# Designing a minibinder for an Ancylostoma Rab-GAP TBC domain

The target is a Rab-GAP TBC domain-containing protein from Ancylostoma.

Target sequence: MCRFTEIFPDCRKLAKLLDNKKSVPELESFMTLYCKKRNVDYKKDSGWIVVLEKILKFDLPPEHLFNVFFAFTTKYIPKETKENAQIYDLFRLLLQYHDPQISSHLDSLKYSPYCYASLWFSTILAGSVDDAVCKALWELYIEKGDPFLIFYMALVLVINARDQLLQVGLEHRESLGPRN

Starting binder: NDKKKKLKKKIKLFLKYLDKIDDNSEEVKKIKKDLKALLKEIKDDDDDDDDDVKEYPKKFFKLLKKFIMVVIFN

All structures and binding outcomes here are computed, not measured.

## Trial 1

Q: The binder changes lysine 58 to arginine, isoleucine 72 to arginine and asparagine 74 to phenylalanine. Is this affinity-enhancing, affinity-reducing or neutral?

A: Affinity-reducing, in the prediction. The variant has no reliable pose. Binder Ile72, on helix 3, originally nestles against target Pro78, Ile87, Leu90 and Phe151, a greasy site that probably suits arginine poorly, though the other changes may contribute.

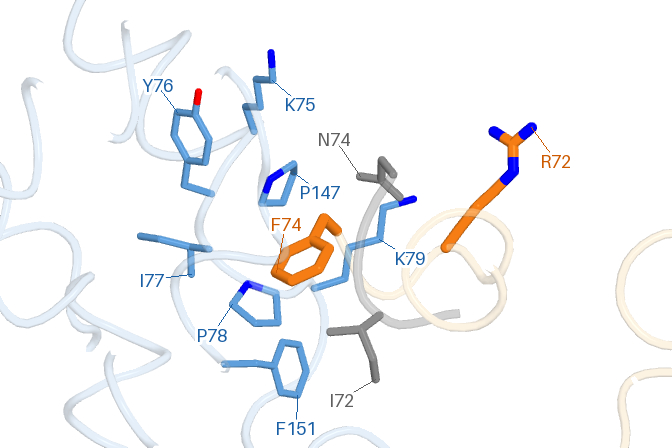
Binder Arg72 and Phe74 near target Tyr76, Pro78 and Phe151, with old side chains gray, new ones orange and target residues blue. In every panel, a dashed line is a polar contact in that particular model; the discussion ignores those that don't recur across predictions.

## Trial 2

Q: With phenylalanine 14 to tryptophan, proline 57 to glycine and lysine 65 to glutamate, does the binder hold more tightly than the best design so far?

A: No, less tightly, the model predicts. Its placement is uncertain. Binder Lys65 originally forms a salt bridge with target Asp146, which glutamate would be expected to repel.

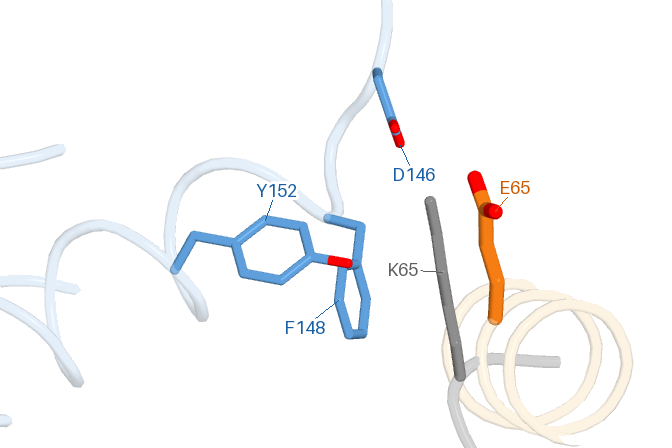
Lysine 65 to glutamate, beside target Asp146 and Phe148.

## Trial 3

Q: With isoleucine 21 to valine, proline 57 to aspartate, phenylalanine 61 to methionine and isoleucine 72 to methionine, is binding tightened or loosened?

A: Loosened, by the look of the prediction. Binder Phe61 and Ile72 both have nonpolar target contacts to lose, but without a trustworthy pose the cause stays open.

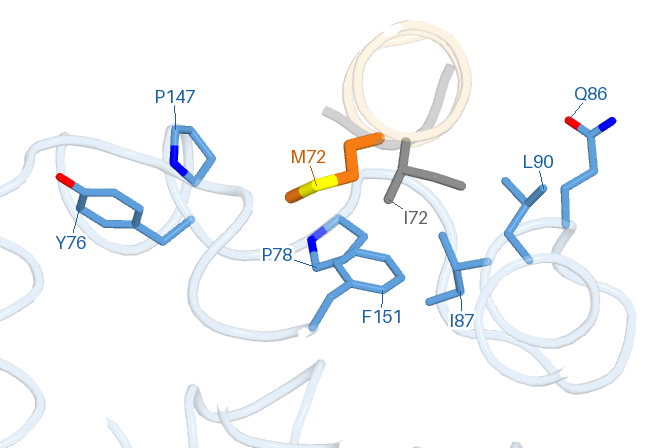
Isoleucine 72 to methionine, near target Pro78, Ile87 and Leu90.

## Trial 4

Q: Where do phenylalanine 61 to methionine and leucine 64 to phenylalanine put the binder relative to the best design so far?

A: Far above it in predicted binding, and both changes carry forward. Binder Leu64 reaches only target Leu94, whereas Phe64 spreads across Leu90, Leu93, Leu94 and Phe148. Binder Met61 keeps target Leu94 and Tyr97 but releases Phe148 and Tyr152. Moving the ring along helix 3 may fill this hydrophobic surface better, although neither change is tested alone.

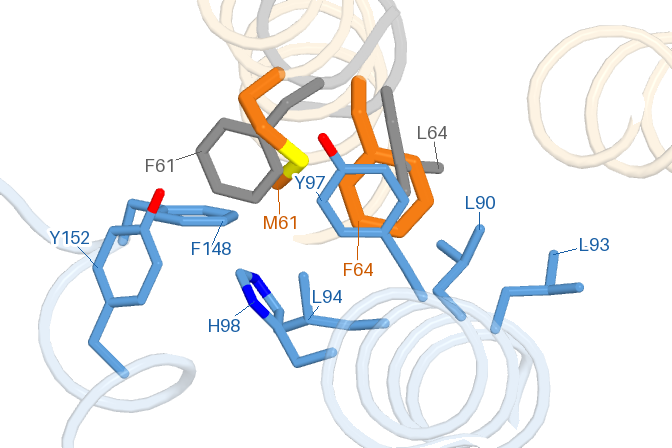
Binder Met61 and Phe64 with target Leu90, Leu93, Leu94 and Phe148.

## Trial 5

Q: How do lysine 6 to arginine and proline 57 to glutamate affect complex formation?

A: It is predicted to be disfavoured. Binder position 6 makes no lasting contact either way, and Glu57 only grazes target Tyr97, as proline does. The contacts do not explain the loss.

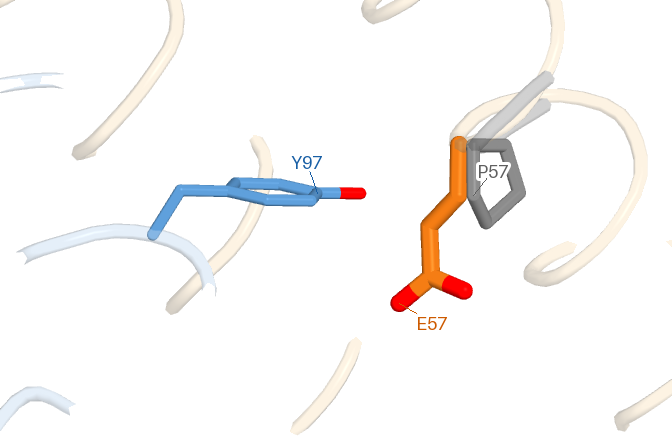
Proline 57 to glutamate, beside target Tyr97.

## Trial 6

Q: How would you classify leucine 7 to asparagine, leucine 13 to methionine and isoleucine 72 to valine, taken together?

A: As affinity-reducing, by prediction. The shorter binder Val72 keeps its backbone hydrogen bond to target Lys79 but loses Gln86 and Leu90. On helix 1, binder Asn7 gives up a faint touch on target Tyr97, while Met13 adds target Gln96. No single change can be blamed.

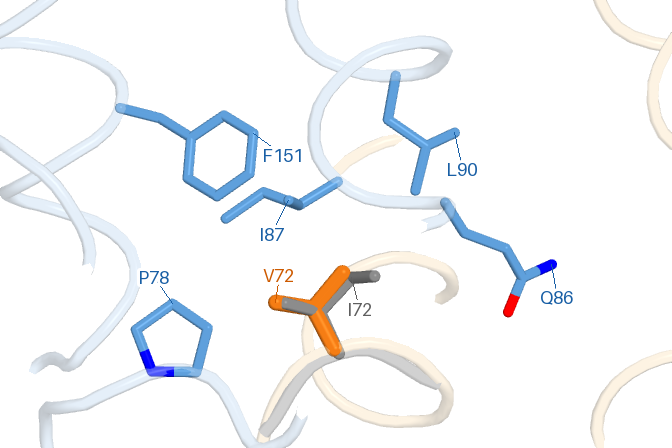
Isoleucine 72 to valine, among target Pro78, Ile87 and Leu90.

## Trial 7

Q: Do tyrosine 17 to phenylalanine and phenylalanine 64 to isoleucine give tighter binding than the best design so far?

A: No, predicted binding is about as tight. Binder Phe17 keeps tyrosine's contacts with target Asp89, Leu90 and Leu93, while Ile64 merely brushes target Phe148. New contacts from binder Phe14 and Ile21 may compensate, so a ring at 64 seems dispensable here.

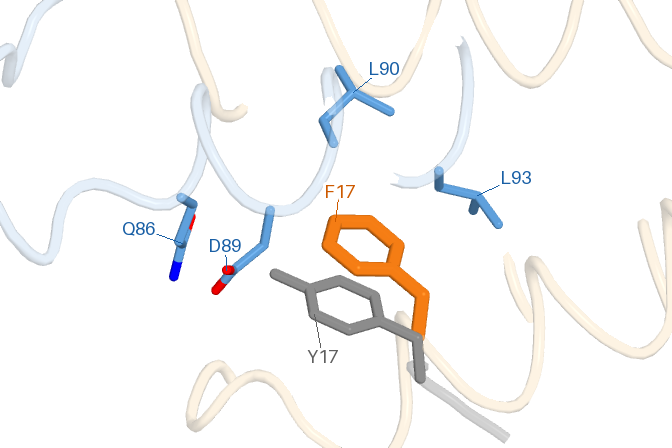
Tyrosine 17 to phenylalanine, beside target Asp89, Leu90 and Leu93.

## Trial 8

Q: With lysine 10 to valine, leucine 13 to tyrosine and valine 71 to alanine, does binding tighten or loosen?

A: It loosens greatly in the model. No dependable pose emerges. Valine may be too short to replace binder Lys10, which lies against target Tyr97 and hydrogen-bonds to its backbone. Binder Tyr13 could also crowd target Leu93.

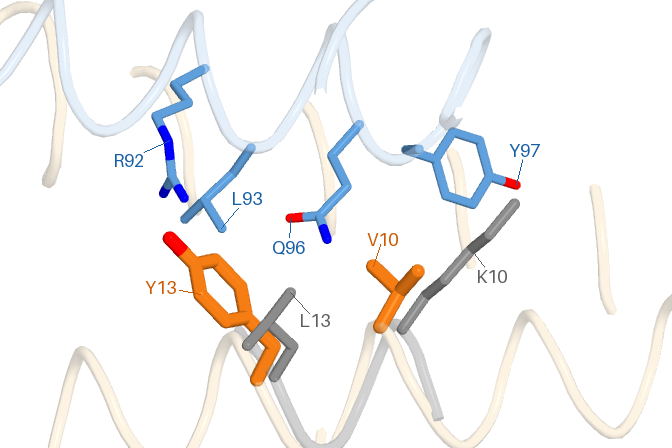
Binder Val10 and Tyr13, laid onto the earlier design's pose, near target Leu93 and Tyr97.

## Trial 9

Q: Where does a variant with isoleucine 68 to leucine, methionine 69 to isoleucine and phenylalanine 73 to tryptophan land?

A: Far below the best design so far in predicted binding. The original binder residues together cover target Pro147, Phe148 and Phe151. All the replacements are nonpolar, so shape may matter, but the pose is too uncertain to say where.

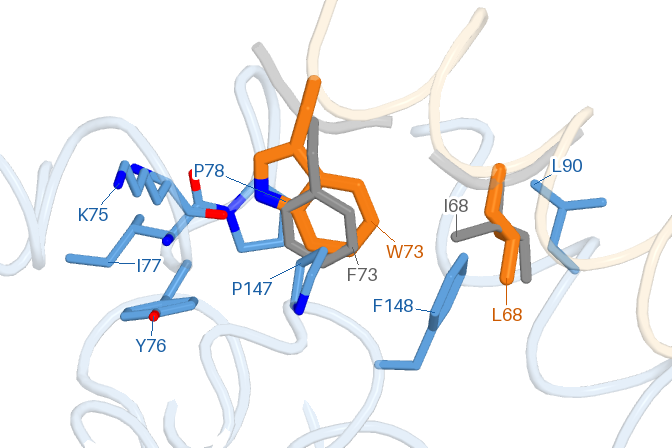
Binder Leu68 and Trp73 near target Tyr76, Leu90 and Pro147.

## Trial 10

Q: What do phenylalanine 64 to asparagine, lysine 65 to leucine and methionine 69 to tyrosine do to complex formation?

A: It is predicted to be strongly disfavoured. The model cannot settle on a pose. Plausibly, polar binder Asn64 sits badly among the target's leucines, and binder Leu65 cannot pair with target Asp146.

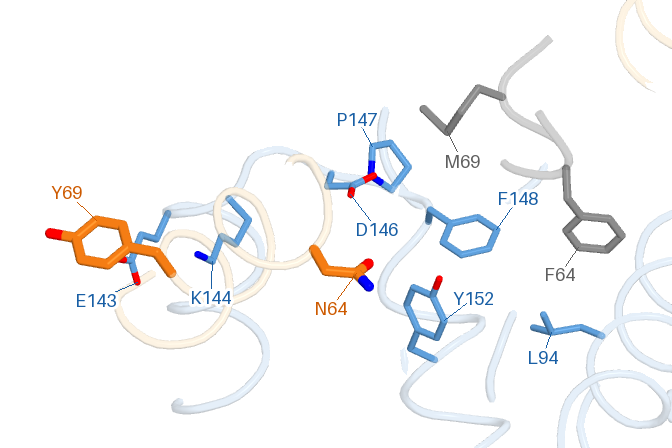
Binder Asn64 and Tyr69, laid onto the earlier design's pose, near target Leu94, Pro147 and Phe148.

## Trial 11

Q: Is the pairing of lysine 65 to isoleucine and isoleucine 72 to histidine affinity-enhancing, affinity-reducing or neutral?

A: Strongly affinity-reducing, as computed. Binder Ile65 still touches target Phe148, but the salt bridge to Asp146 is gone. Binder His72 gains a hydrogen bond to target Gln86 and loses Pro78. The new bond apparently cannot repay the lost charge pairing and packing.

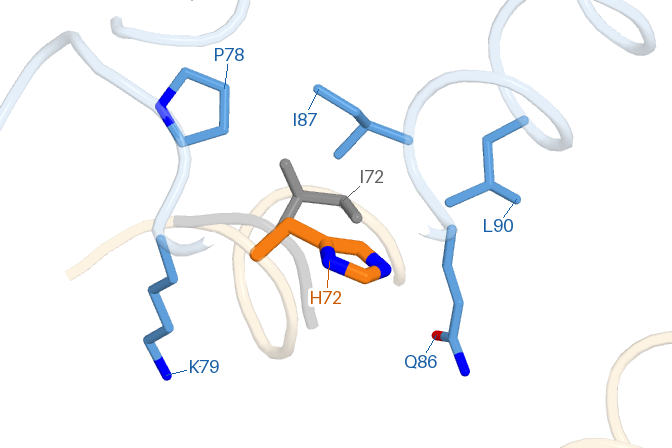
Isoleucine 72 to histidine, near target Pro78, Gln86 and Ile87.

## Trial 12

Q: Do phenylalanine 60 to leucine, lysine 65 to isoleucine, phenylalanine 67 to tryptophan and valine 71 to glutamine make the binder hold more tightly?

A: No, far less tightly, according to the model. No credible pose remains. The binder again lacks the charge facing target Asp146, a likely cost, and it also resizes the side chains facing target Tyr97 and Leu90.

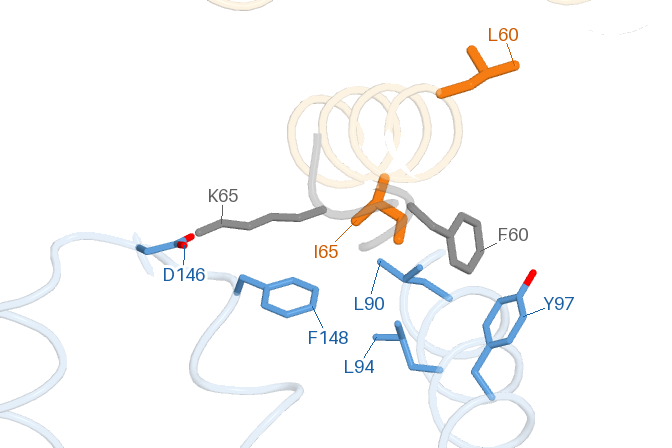
Binder Leu60 and Ile65 near target Tyr97, Asp146 and Phe148.

## Trial 13

Q: With isoleucine 21 to methionine, proline 57 to glutamate and phenylalanine 60 to isoleucine, is binding tightened or loosened?

A: Much loosened, the prediction suggests. The changed residues keep their contacts, but elsewhere binder Ile72 loses its backbone bond to target Lys79, Leu13 leaves target Leu93, and Phe73 leaves target Ile77. The binder may sit differently overall.

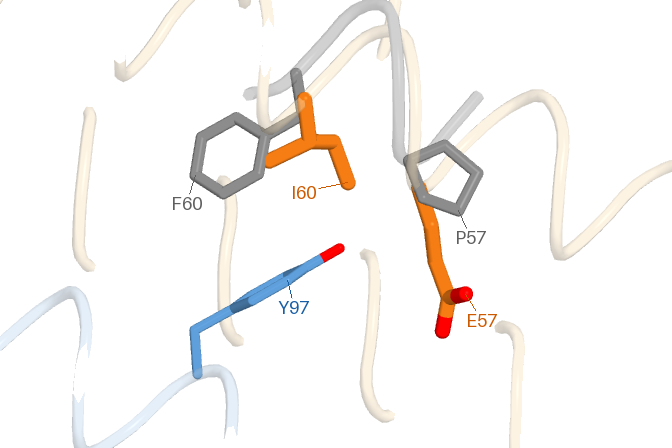
Binder Glu57 and Ile60 beside target Tyr97.

## Trial 14

Q: Where do lysine 65 to arginine, isoleucine 68 to threonine, isoleucine 72 to valine and phenylalanine 73 to tryptophan place the binder?

A: Above the best design so far in predicted binding, and all four are kept. Binder Arg65 preserves the salt bridge, Thr68 keeps isoleucine's partners, and Val72 again touches less than isoleucine. With its ring NH and larger surface, binder Trp73 hydrogen-bonds to the backbone of target Tyr76 and adds Phe148 and Ile150, while losing Ile77. Binder Tyr17 gains hydrogen bonds to target Gln86 and Asp89. Val72 and Trp73 each appear in earlier losing variants, so the combination seems to matter.

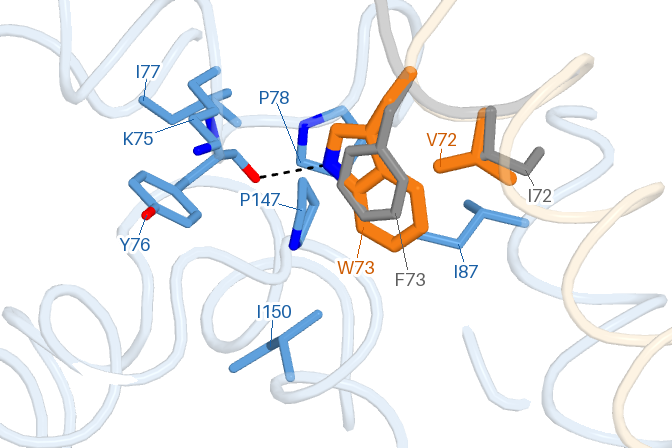
Binder Val72 and Trp73 with target Tyr76, Pro78, Ile87 and Ile150.

## Trial 15

Q: How do lysine 10 to phenylalanine, leucine 13 to asparagine and proline 57 to glutamate affect complex formation?

A: It is predicted to be favoured, and all three carry forward. Binder Phe10 extends lysine's contact with target Tyr97 to Leu93 and Leu94, a good nonpolar match, while Asn13 only skims the surface. Binder Glu57 now hydrogen-bonds to target Tyr97, unlike in trials 5 and 13, and binder Phe60 and Met61 withdraw from that residue. Credit cannot be divided.

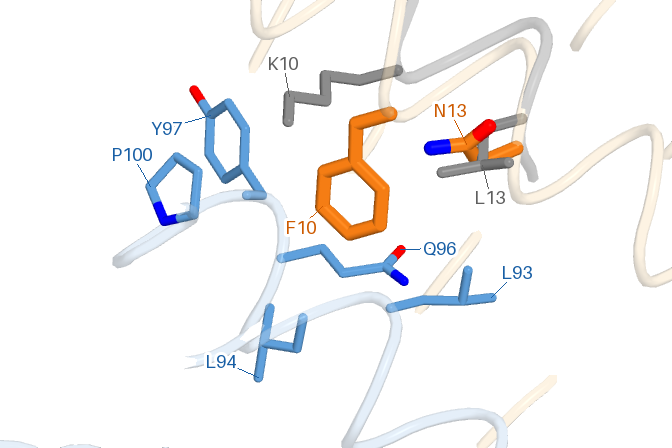
Binder Phe10 and Asn13 near target Leu93, Leu94 and Tyr97.

## Trial 16

Q: How would you classify lysine 6 to serine together with tyrosine 17 to lysine?

A: As neutral in predicted affinity. Binder Ser6 still touches target Tyr97. Binder Lys17 trades tyrosine's hydrogen bond to target Gln86 and contact with Leu93 for a salt bridge to Asp89, seemingly an even exchange.

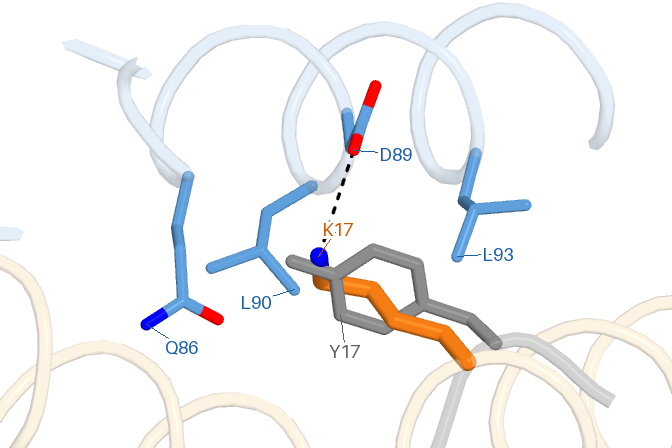
Tyrosine 17 to lysine, beside target Gln86 and Asp89.

## Trial 17

Q: Do lysine 6 to glutamate, phenylalanine 10 to leucine and phenylalanine 67 to valine tighten binding?

A: No, it is predicted to stay about as tight. Binder Glu6 keeps target Tyr97, Leu10 retains target Leu93 and Tyr97 without Leu94, and Val67 loses target Leu90. The lost contacts appear expendable here.

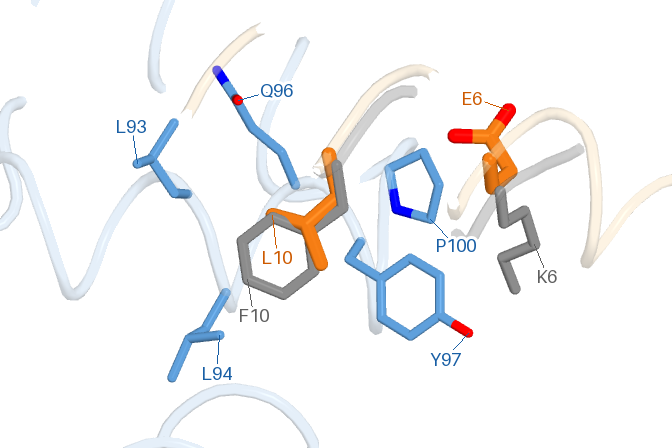
Binder Glu6 and Leu10 near target Leu93 and Tyr97.

## Trial 18

Q: With leucine 18 to methionine, glutamate 26 to proline and lysine 66 to alanine, is binding tightened or loosened?

A: Seemingly neither, in the model. None of these binder positions steadily touches the target before or after, which probably explains the tie.

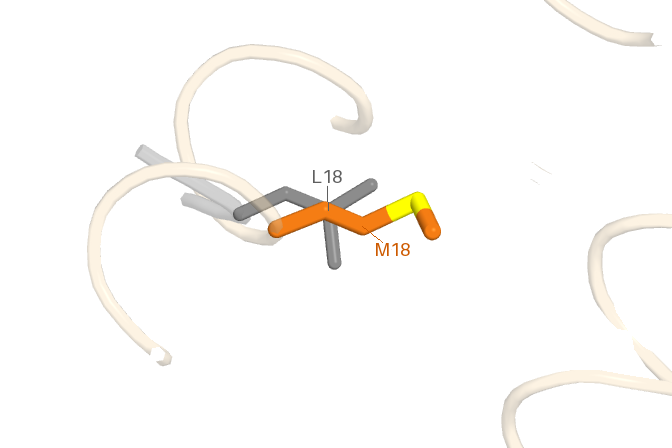
Leucine 18 to methionine, with no target residue close enough to draw.

## The best design and what the target wants

The best design comes from trial 15 and includes the changes from trials 4 and 14. It has a confidently modelled interface and far better predicted binding than the start.

Final binder: NDKKKKLKKFIKNFLKYLDKIDDNSEEVKKIKKDLKALLKEIKDDDDDDDDDVKEYEKKFMKLFRKFTMVVVWN

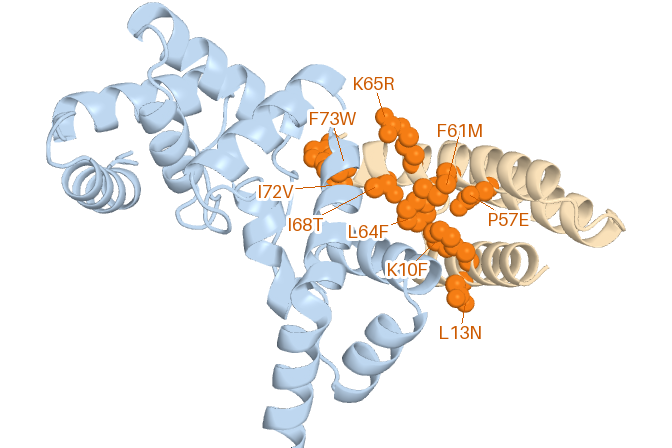
The final complex, with the target pale blue, the binder pale orange and side chains differing from the start as orange spheres.

The predictions favour nonpolar coverage of target Leu90, Leu93, Leu94, Tyr97 and Phe148. Binder Phe10, Met61 and Phe64 supply it, with leucine at 10 and isoleucine at 64 tolerated in combination. Binder position 17, facing target Asp89, accepts tyrosine, phenylalanine or lysine, while Glu57 bonds to target Tyr97 only in some settings.

Further along helix 3, the models prefer a positive charge at binder 65 for target Asp146 and a branched isoleucine or threonine at 68. They favour a compact hydrophobe at 72, with its backbone bonded to target Lys79, and an aromatic at 73 against target Tyr76, Pro78 and Phe151.

They disfavour variants with an acidic or uncharged residue at binder 65, asparagine at 64, or arginine, histidine or methionine at 72. Each of these comes with other changes, so the preferences remain inferences.